# Reading a minibinder interface on a nucleotidyltransferase domain

The surface covered by this binder was a patchwork of loops and short stretches of helix, with charged side chains scattered among nonpolar and aromatic ones. It belonged to a nucleotidyltransferase domain-containing protein from a Betaproteobacteria bacterium. Every structure and binding outcome here was computed from models of the complex, and none was measured.

Target sequence: MELISAKKKRGRPATGRAIPAAERARRYRARLRARGVRLKSVMRRDPVLEAVRFDPDTLLTPGEQDALRRFCAGFRRLARLPQRAAVFGSRARGGSDERSDLDVAVFLGTARDRDAESRLSALAEEAARRYRSGRYGIYLRPVPLYSRTDAAFAAAIGRDMETIWIAPK

Starting binder sequence: MPFDDMSPAEFRLYLSAQISRVADDLMARSGASNEADLSDPDYDALDRFAYRARKAYKAYRRADDERR

In silico complex, binder last:
Amino acid sequence: MELISAKKKRGRPATGRAIPAAERARRYRARLRARGVRLKSVMRRDPVLEAVRFDPDTLLTPGEQDALRRFCAGFRRLARLPQRAAVFGSRARGGSDERSDLDVAVFLGTARDRDAESRLSALAEEAARRYRSGRYGIYLRPVPLYSRTDAAFAAAIGRDMETIWIAPK
Amino acid sequence: MPFDDMSPAEFRLYLSAQISRVADDLMARSGASNEADLSDPDYDALDRFAYRARKAYKAYRRADDERR
Repeated sequence: MELISAKKKRGRPATGRAIPAAERARRYRARLRARGVRLKSVMRRDPVLEAVRFDPDTLLTPGEQDALRRFCAGFRRLARLPQRAAVFGSRARGGSDERSDLDVAVFLGTARDRDAESRLSALAEEAARRYRSGRYGIYLRPVPLYSRTDAAFAAAIGRDMETIWIAPK
Repeated sequence: MPFDDMSPAEFRLYLSAQISRVADDLMARSGASNEADLSDPDYDALDRFAYRARKAYKAYRRADDERR
């Protein structure tokens, strides 16, 4: 038989007994919902952010998904929108590599895009900064790709790619 | 929920749900509001679980391809 002490009236010190696990979980979920509501509000006003989609069966963690949303939302600050973005590489495939980077292919089309080449790394760093703690964290590594020059590379990674963003019309 | 009868797509969906559950459980137990607030050992546990899930999916898909 489990007994939970009755909560005392206001003005009386708490017993110091543990906040029930259910109460801690409710507080945590309330914080997540508040963050989710703010993100959804931004998504309704930002077609670039709204274009982020994850497969229902994605193997990305929630933090990786959030970092990727923030990264793709940053595309609106580029001079020209990329065509598509997809995660790939050993982290997406679940390899045993010590490498912690999450590789993100960013398809830029056919014309050379020096603006994207110079700015994608900074956008990735900004998007993932909150997910870096101590020696561990989420590190995004954008890889700009062009339709013709990188066609063989794109074909080689294609089986294990997960497309997460396609430019909005 | 027997793994032997799952398609690769069903198995991936199962693994996806497990990653989400592990992430949520670690954050709830520690009072963290997101992965960034996890201790290094808890983040490492989540990261290792996610890598193992991805590796398991790849192996499962490969085995299924070989039967076709």

The 68-residue minibinder presented two helices and their connecting loop. Its first helix ran along the target's D57 to P62, its loop lay near the target's G63, R130 and Y131, and its second helix reached from the target's Y136 to R91 and D160. Each mutant was compared with the parent sequence, meaning the best design up to that point.

## 1. A23L/D65L

Swapping in A23L/D65L left the binder a far weaker predicted binder of the target. A23, in the binder's first helix, had rested against the target's P62, while D65, late in the second helix, had no lasting contact. The mutant could not be placed reliably on the target. Leucine may have been too bulky beside P62, but the mutations were not tested separately. The parent sequence was kept.

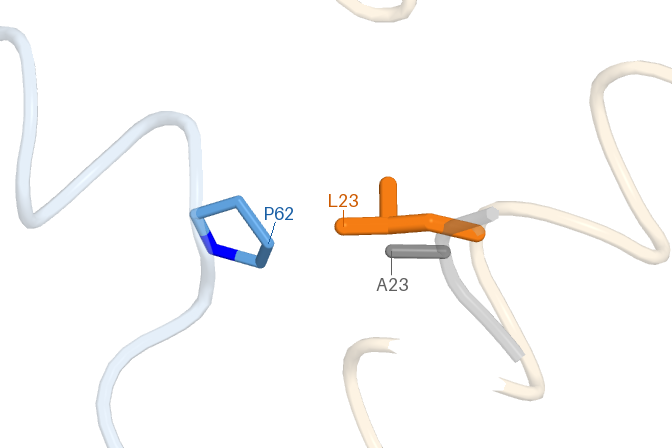
A23L is overlaid on the parent's pose beside target P62, with the old side chain gray, the new one orange and the target blue. In every panel, a dashed line is a polar contact in that particular model; the discussion ignores those that don't recur across predictions.

## 2. A36L

A36L was evaluated for its effect on binding, and the prediction was unfavorable. Alanine in the binder's loop had nestled against the target's R130 and Y131. Leucine touched only Y131, and the binder shifted, suggesting that a small side chain let the loop sit closer. New contacts elsewhere, including a salt bridge from binder R12 to target D55, did not compensate, and A36 stayed.

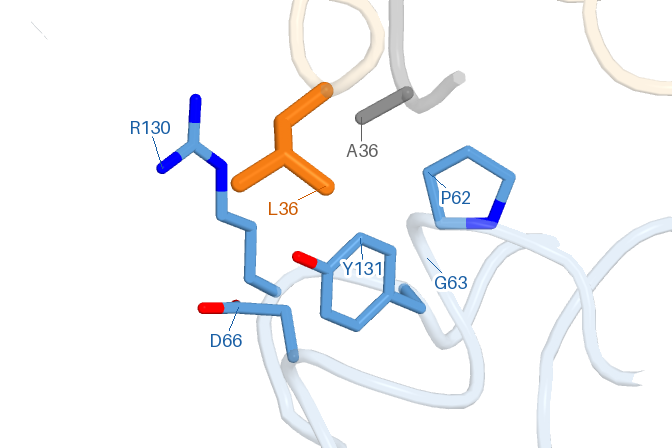
A36L is shown with target P62, G63, R130 and Y131.

## 3. R12Y

R12Y was worth a look because it severely impaired predicted binding. R12, in the binder's first helix, had formed salt bridges with the target's D57 and E162, hydrogen-bonded to the D57 backbone and lain against D57 and L59. With tyrosine, the model found no dependable binding position. A neutral ring probably could not replace a long, positive side chain at this acidic patch, and the mutation was dropped.

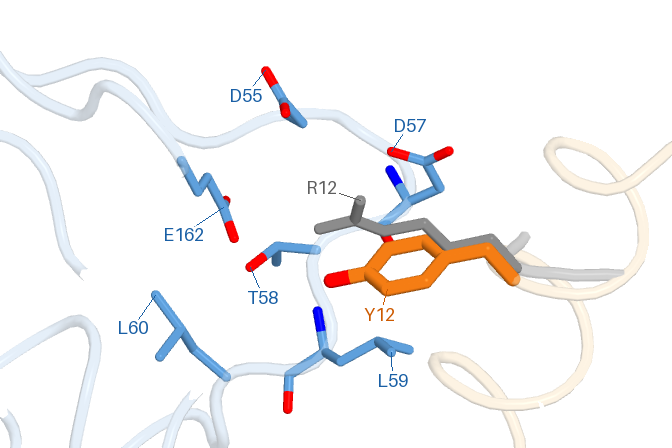
R12Y is overlaid on the parent's pose near target D55, D57, L59 and E162.

## 4. R54Q

Introducing R54Q made for a weaker binder in the prediction. From the binder's second helix, R54 had hydrogen-bonded to the backbones of target L59 and R91, touched L59 and A92, and paired with E64. Glutamine kept the L59 contacts and hydrogen-bonded to E64, but lost the charge pairing and the reach to R91 and A92. The binder moved, and its E35 let go of target T61. Arginine's length and charge seemed to outweigh any repulsion from target R91, so it remained.

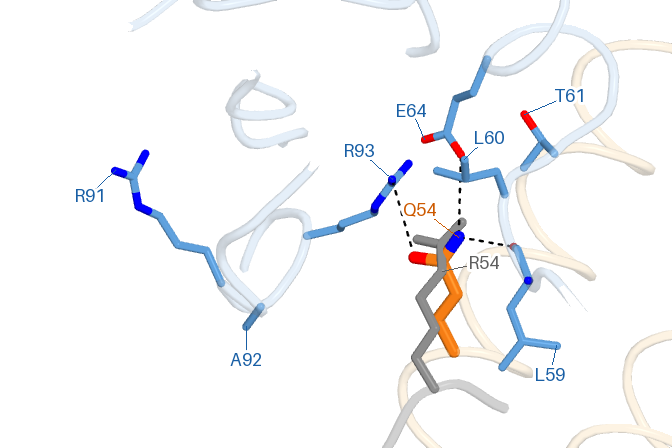
R54Q is shown among target L59, E64, R91 and A92.

## 5. D40S/A50K

When D40S/A50K was evaluated, the computed verdict was strongly unfavorable. In the binder's second helix, D40 had leaned on the target's Y136 and A50 had only grazed T61. No trustworthy complex emerged for the mutant. Serine may have given up useful contact, or lysine may have crowded the interface, but the effects could not be separated. Neither mutation was retained.

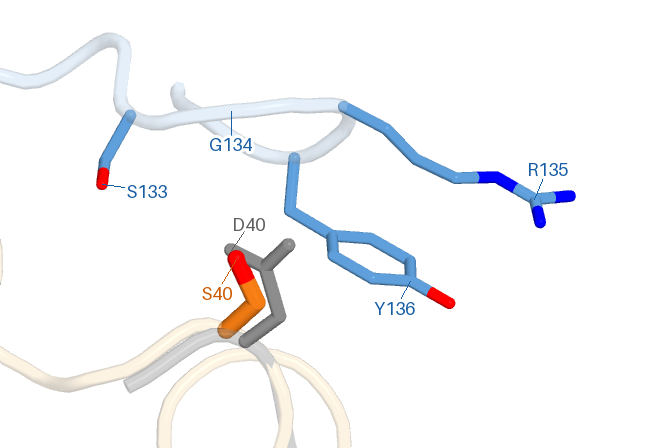
D40S is overlaid on the parent's pose beside target S133, G134, R135 and Y136.

## 6. D44E/R54K

D44E/R54K deserved attention because it sharply reduced predicted binding. In the binder's second helix, glutamate at 44 kept the contact with target Y136 and added a hydrogen bond to it. Lysine at 54 touched target L59 and R93, but lacked arginine's backbone hydrogen bonds and its salt bridge to E64. Together with R54Q, this suggested that arginine's branched, hydrogen-bonding tip mattered beyond its charge, although D44E may have contributed. The parent sequence stood.

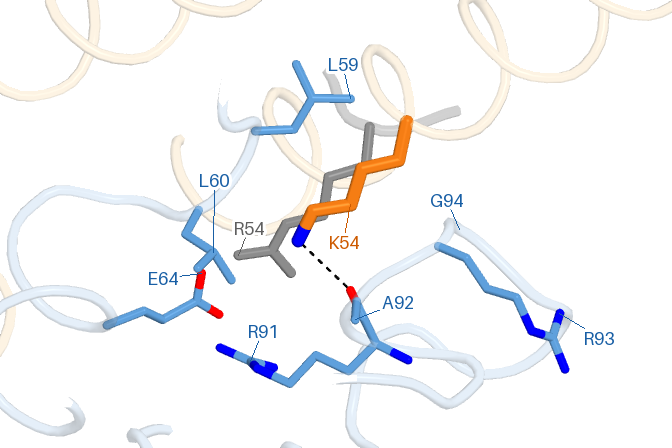
R54K is shown with target L59, E64, R91 and R93.

## 7. E35M

Swapping in E35M left the binder a stronger predicted binder of the target. Glutamate in the binder's loop had hydrogen-bonded to target T61 and the G63 backbone. Methionine gave up those bonds and settled against P62, G63 and Y131, where a flexible, nonpolar side chain plausibly suited the proline and tyrosine rings better than a charged one. Binder S16 also gained a hydrogen bond to the target's P56 backbone. This mutant became the parent sequence.

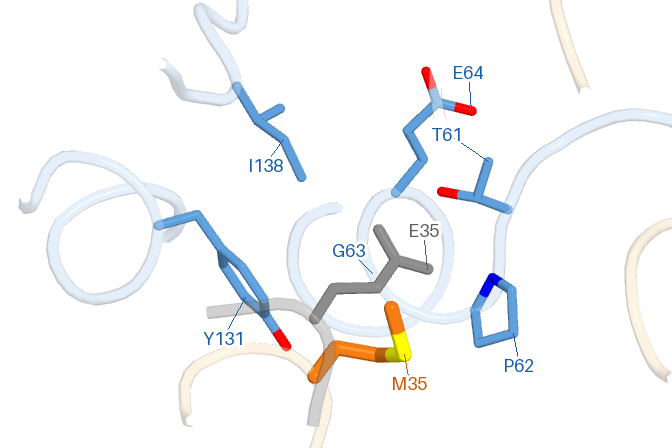
E35M is shown with target T61, P62, G63 and Y131.

## 8. Y57L

Y57L was assessed next, and the prediction was strongly unfavorable. Tyrosine in the binder's second helix had pressed against the target's L59, which leucine scarcely reached. The broad ring probably covered this hydrophobic residue in a way that a shorter side chain could not, though that change alone hardly explained so large a drop. Y57 was kept.

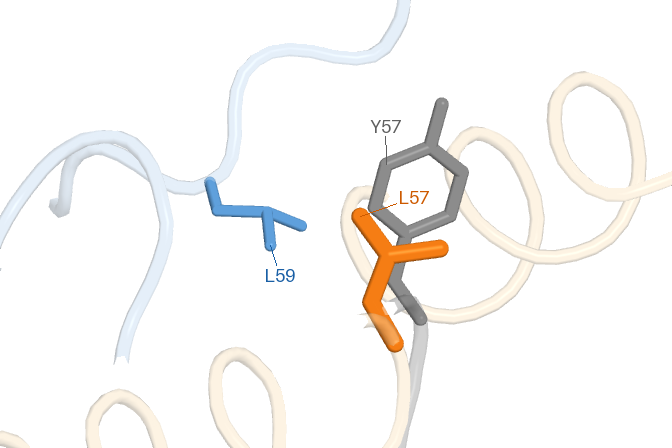
Y57L is shown beside target L59.

## 9. D47L

D47L was of interest because it greatly impaired modelled binding. D47, in the binder's second helix, had formed a salt bridge with target R91 despite lying near the negative E64. With leucine, the binder shifted, position 47 met target I4 and Y28 instead, and binder M35 lost target Y131. The aspartate may have helped hold the binder in register, and it was retained.

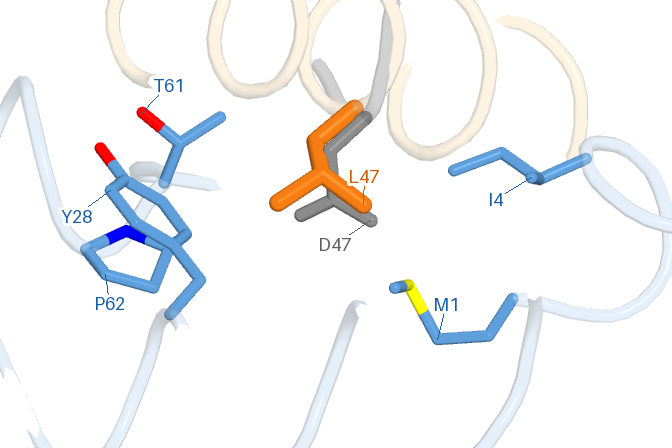
D47L is shown near target I4, Y28, T61 and P62, with the parent binder overlaid on the new pose.

## 10. Y43R/Y51R

Introducing Y43R/Y51R made for a stronger binder in the prediction. In the binder's second helix, Y43 had lain against target Y136 and I138, and Y51 against G95 and S96, with a hydrogen bond to the S96 backbone. R43 instead touched Y131 and hydrogen-bonded to S133, while R51 bonded to the D97 backbone and contacted E98 and Y136.

Binder D40 and D44 also gained contacts along the target's S133 to R135. Arginine can both lie against rings and donate hydrogen bonds, which may have suited these loops, but neither mutation could be credited alone. Both entered the parent sequence.

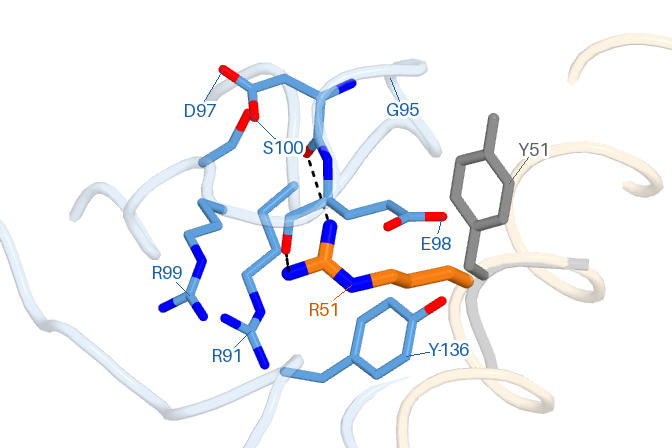
Y51R is shown with target G95, D97, E98 and Y136.

## 11. R43T

R43T was evaluated for its effect on binding, and the computed call was strongly unfavorable. Threonine lost the binder's contacts with target Y131 and S133 and merely brushed Y136. The binder shifted, and its D44 left target G134. Since tyrosine and arginine had both reached the target from here, threonine was probably too short. R43 stayed.

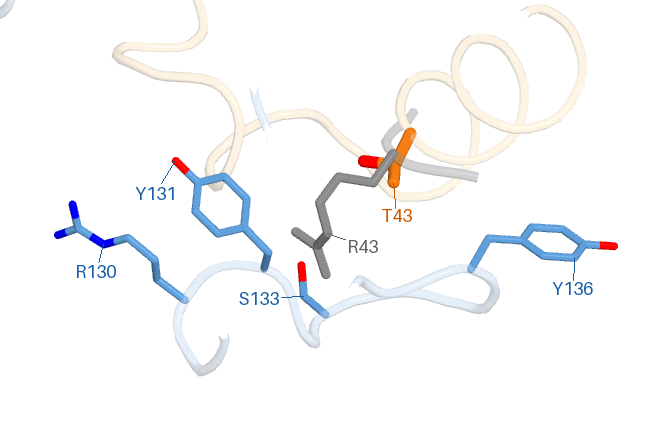
R43T is shown with target R130, Y131, S133 and Y136.

## 12. M35L

M35L merited a look because it impaired predicted binding. Methionine in the binder's loop had spanned target P62, G63 and Y131, whereas leucine touched only P62 and the binder moved. Nonpolar character was apparently not enough, and methionine's longer, unbranched chain seemed to fit better. The parent sequence kept M35.

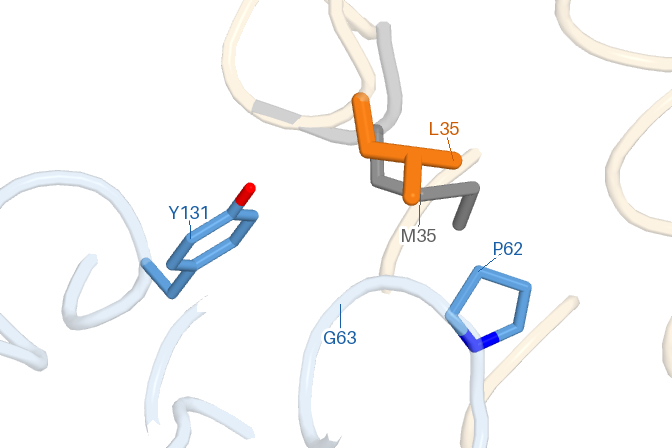
M35L is shown with target P62, G63 and Y131.

## 13. R12Q/L15A

Swapping in R12Q/L15A left the binder a much weaker predicted binder. In its first helix, Q12 preserved the hydrogen bond to the target's D57 backbone and the contact with D57 and L59, but lost the salt bridges to D57 and E162. Position 15 only skimmed target L59 before and after, and the pose changed. As with R12Y, the missing charge was a likely cause, though L15A could also have loosened the binder's fold. Both were discarded.

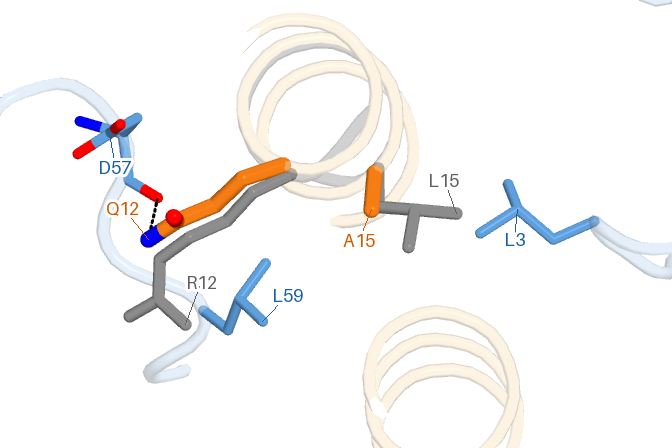
R12Q/L15A is shown near target L3, D57 and L59, with the parent binder overlaid on the new pose.

## 14. K58F

When K58F was evaluated, the prediction was favorable. Lysine in the binder's second helix had formed a salt bridge with target D160. Phenylalanine traded this for packing against R93 and D160, perhaps because a ring could lie along the arginine without bringing another positive charge near it. Binder R54 gained contact with target R93 and G94, and binder D24 hydrogen-bonded to target Y28. This mutant became the parent sequence.

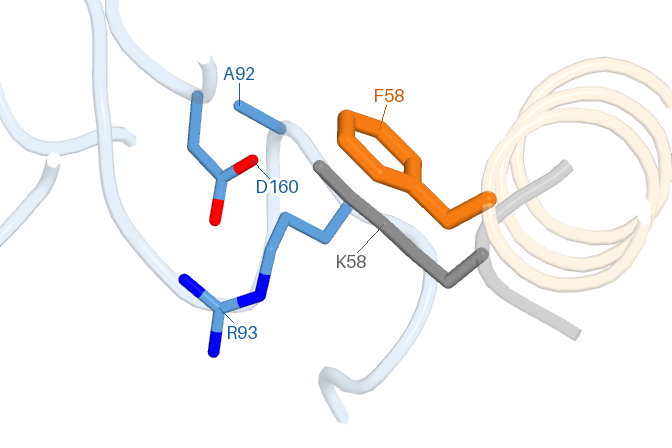
K58F is shown with target A92, R93 and D160.

## 15. M27H/D40Q

M27H/D40Q was worth examining because it weakened modelled binding. M27, in the binder's first helix, had rested on target Y28, while histidine made no stable contact. Q40 still touched target G134 but lost aspartate's hydrogen bond to S133. Binder D24 also released target Y28, and binder D44 released R135. Either loosened patch could have accounted for the decline, and neither mutation was carried forward.

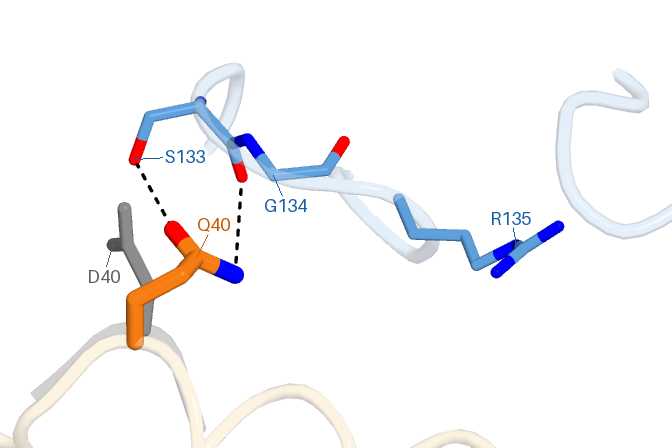
D40Q is shown near target S133, G134 and R135, with the parent binder overlaid on the new pose.

## 16. D24I/K55P

Introducing D24I/K55P made for a weaker binder in the prediction. D24, in the binder's first helix, had touched and hydrogen-bonded to target Y28, and isoleucine did neither. Proline at 55 kept lysine's contact with target G94, but proline lacks a backbone NH and may have strained the second helix. Either mutation could have been responsible, and the parent sequence was unchanged.

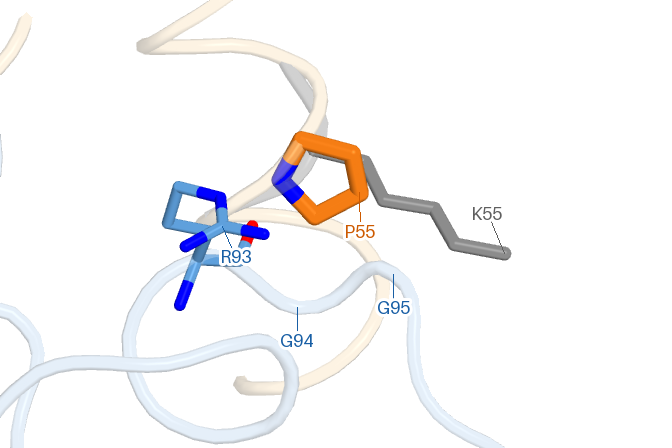
K55P is shown with target R93, G94 and G95.

## What this target wanted from a binder

The best design was mutant 14, carrying E35M/Y43R/Y51R/K58F. Its predicted binding was far better than that of the starting design, and its interface was modelled with confidence.

Final binder sequence: MPFDDMSPAEFRLYLSAQISRVADDLMARSGASNMADLSDPDRDALDRFARRARKAYFAYRRADDERR

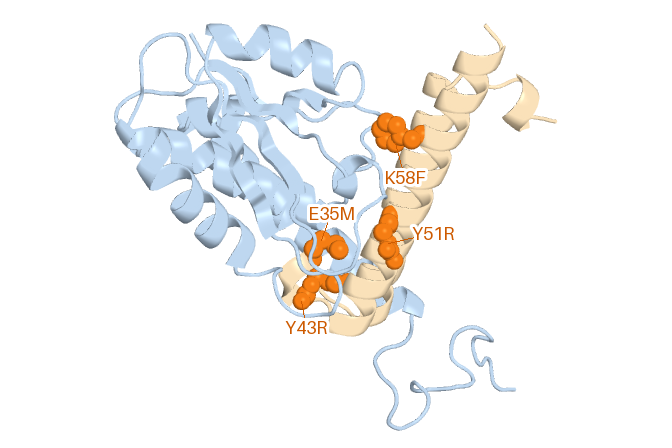
The final complex shows the target in pale blue and the binder in pale orange, with side chains that differ from the start as orange spheres.

The predictions favored arginine at binder position 12, facing the target's acidic D57 and E162, and at 54, reaching target E64 and nearby backbone. They favored a tyrosine ring at 57 over target L59, phenylalanine at 58 against target R93, and aspartate over leucine at 47, although its salt bridge to R91 was absent from the final model. In the binder's loop, they preferred flexible methionine at 35, between target P62 and Y131, and small alanine at 36. Arginines at 43 and 51 were favored as a pair for the target's loops around S133, Y136 and S96. Support for binder A23, D24, M27 and D40 was less certain because it came from double mutants.

The predictions argued against removing the charge at 12, replacing arginine at 54, shortening the side chains at 35, 43 or 57, and adding bulk at 36. Leucine appeared in no improved mutant: this surface seemed to reward side chains with the reach and shape for their particular patch more than added hydrophobicity.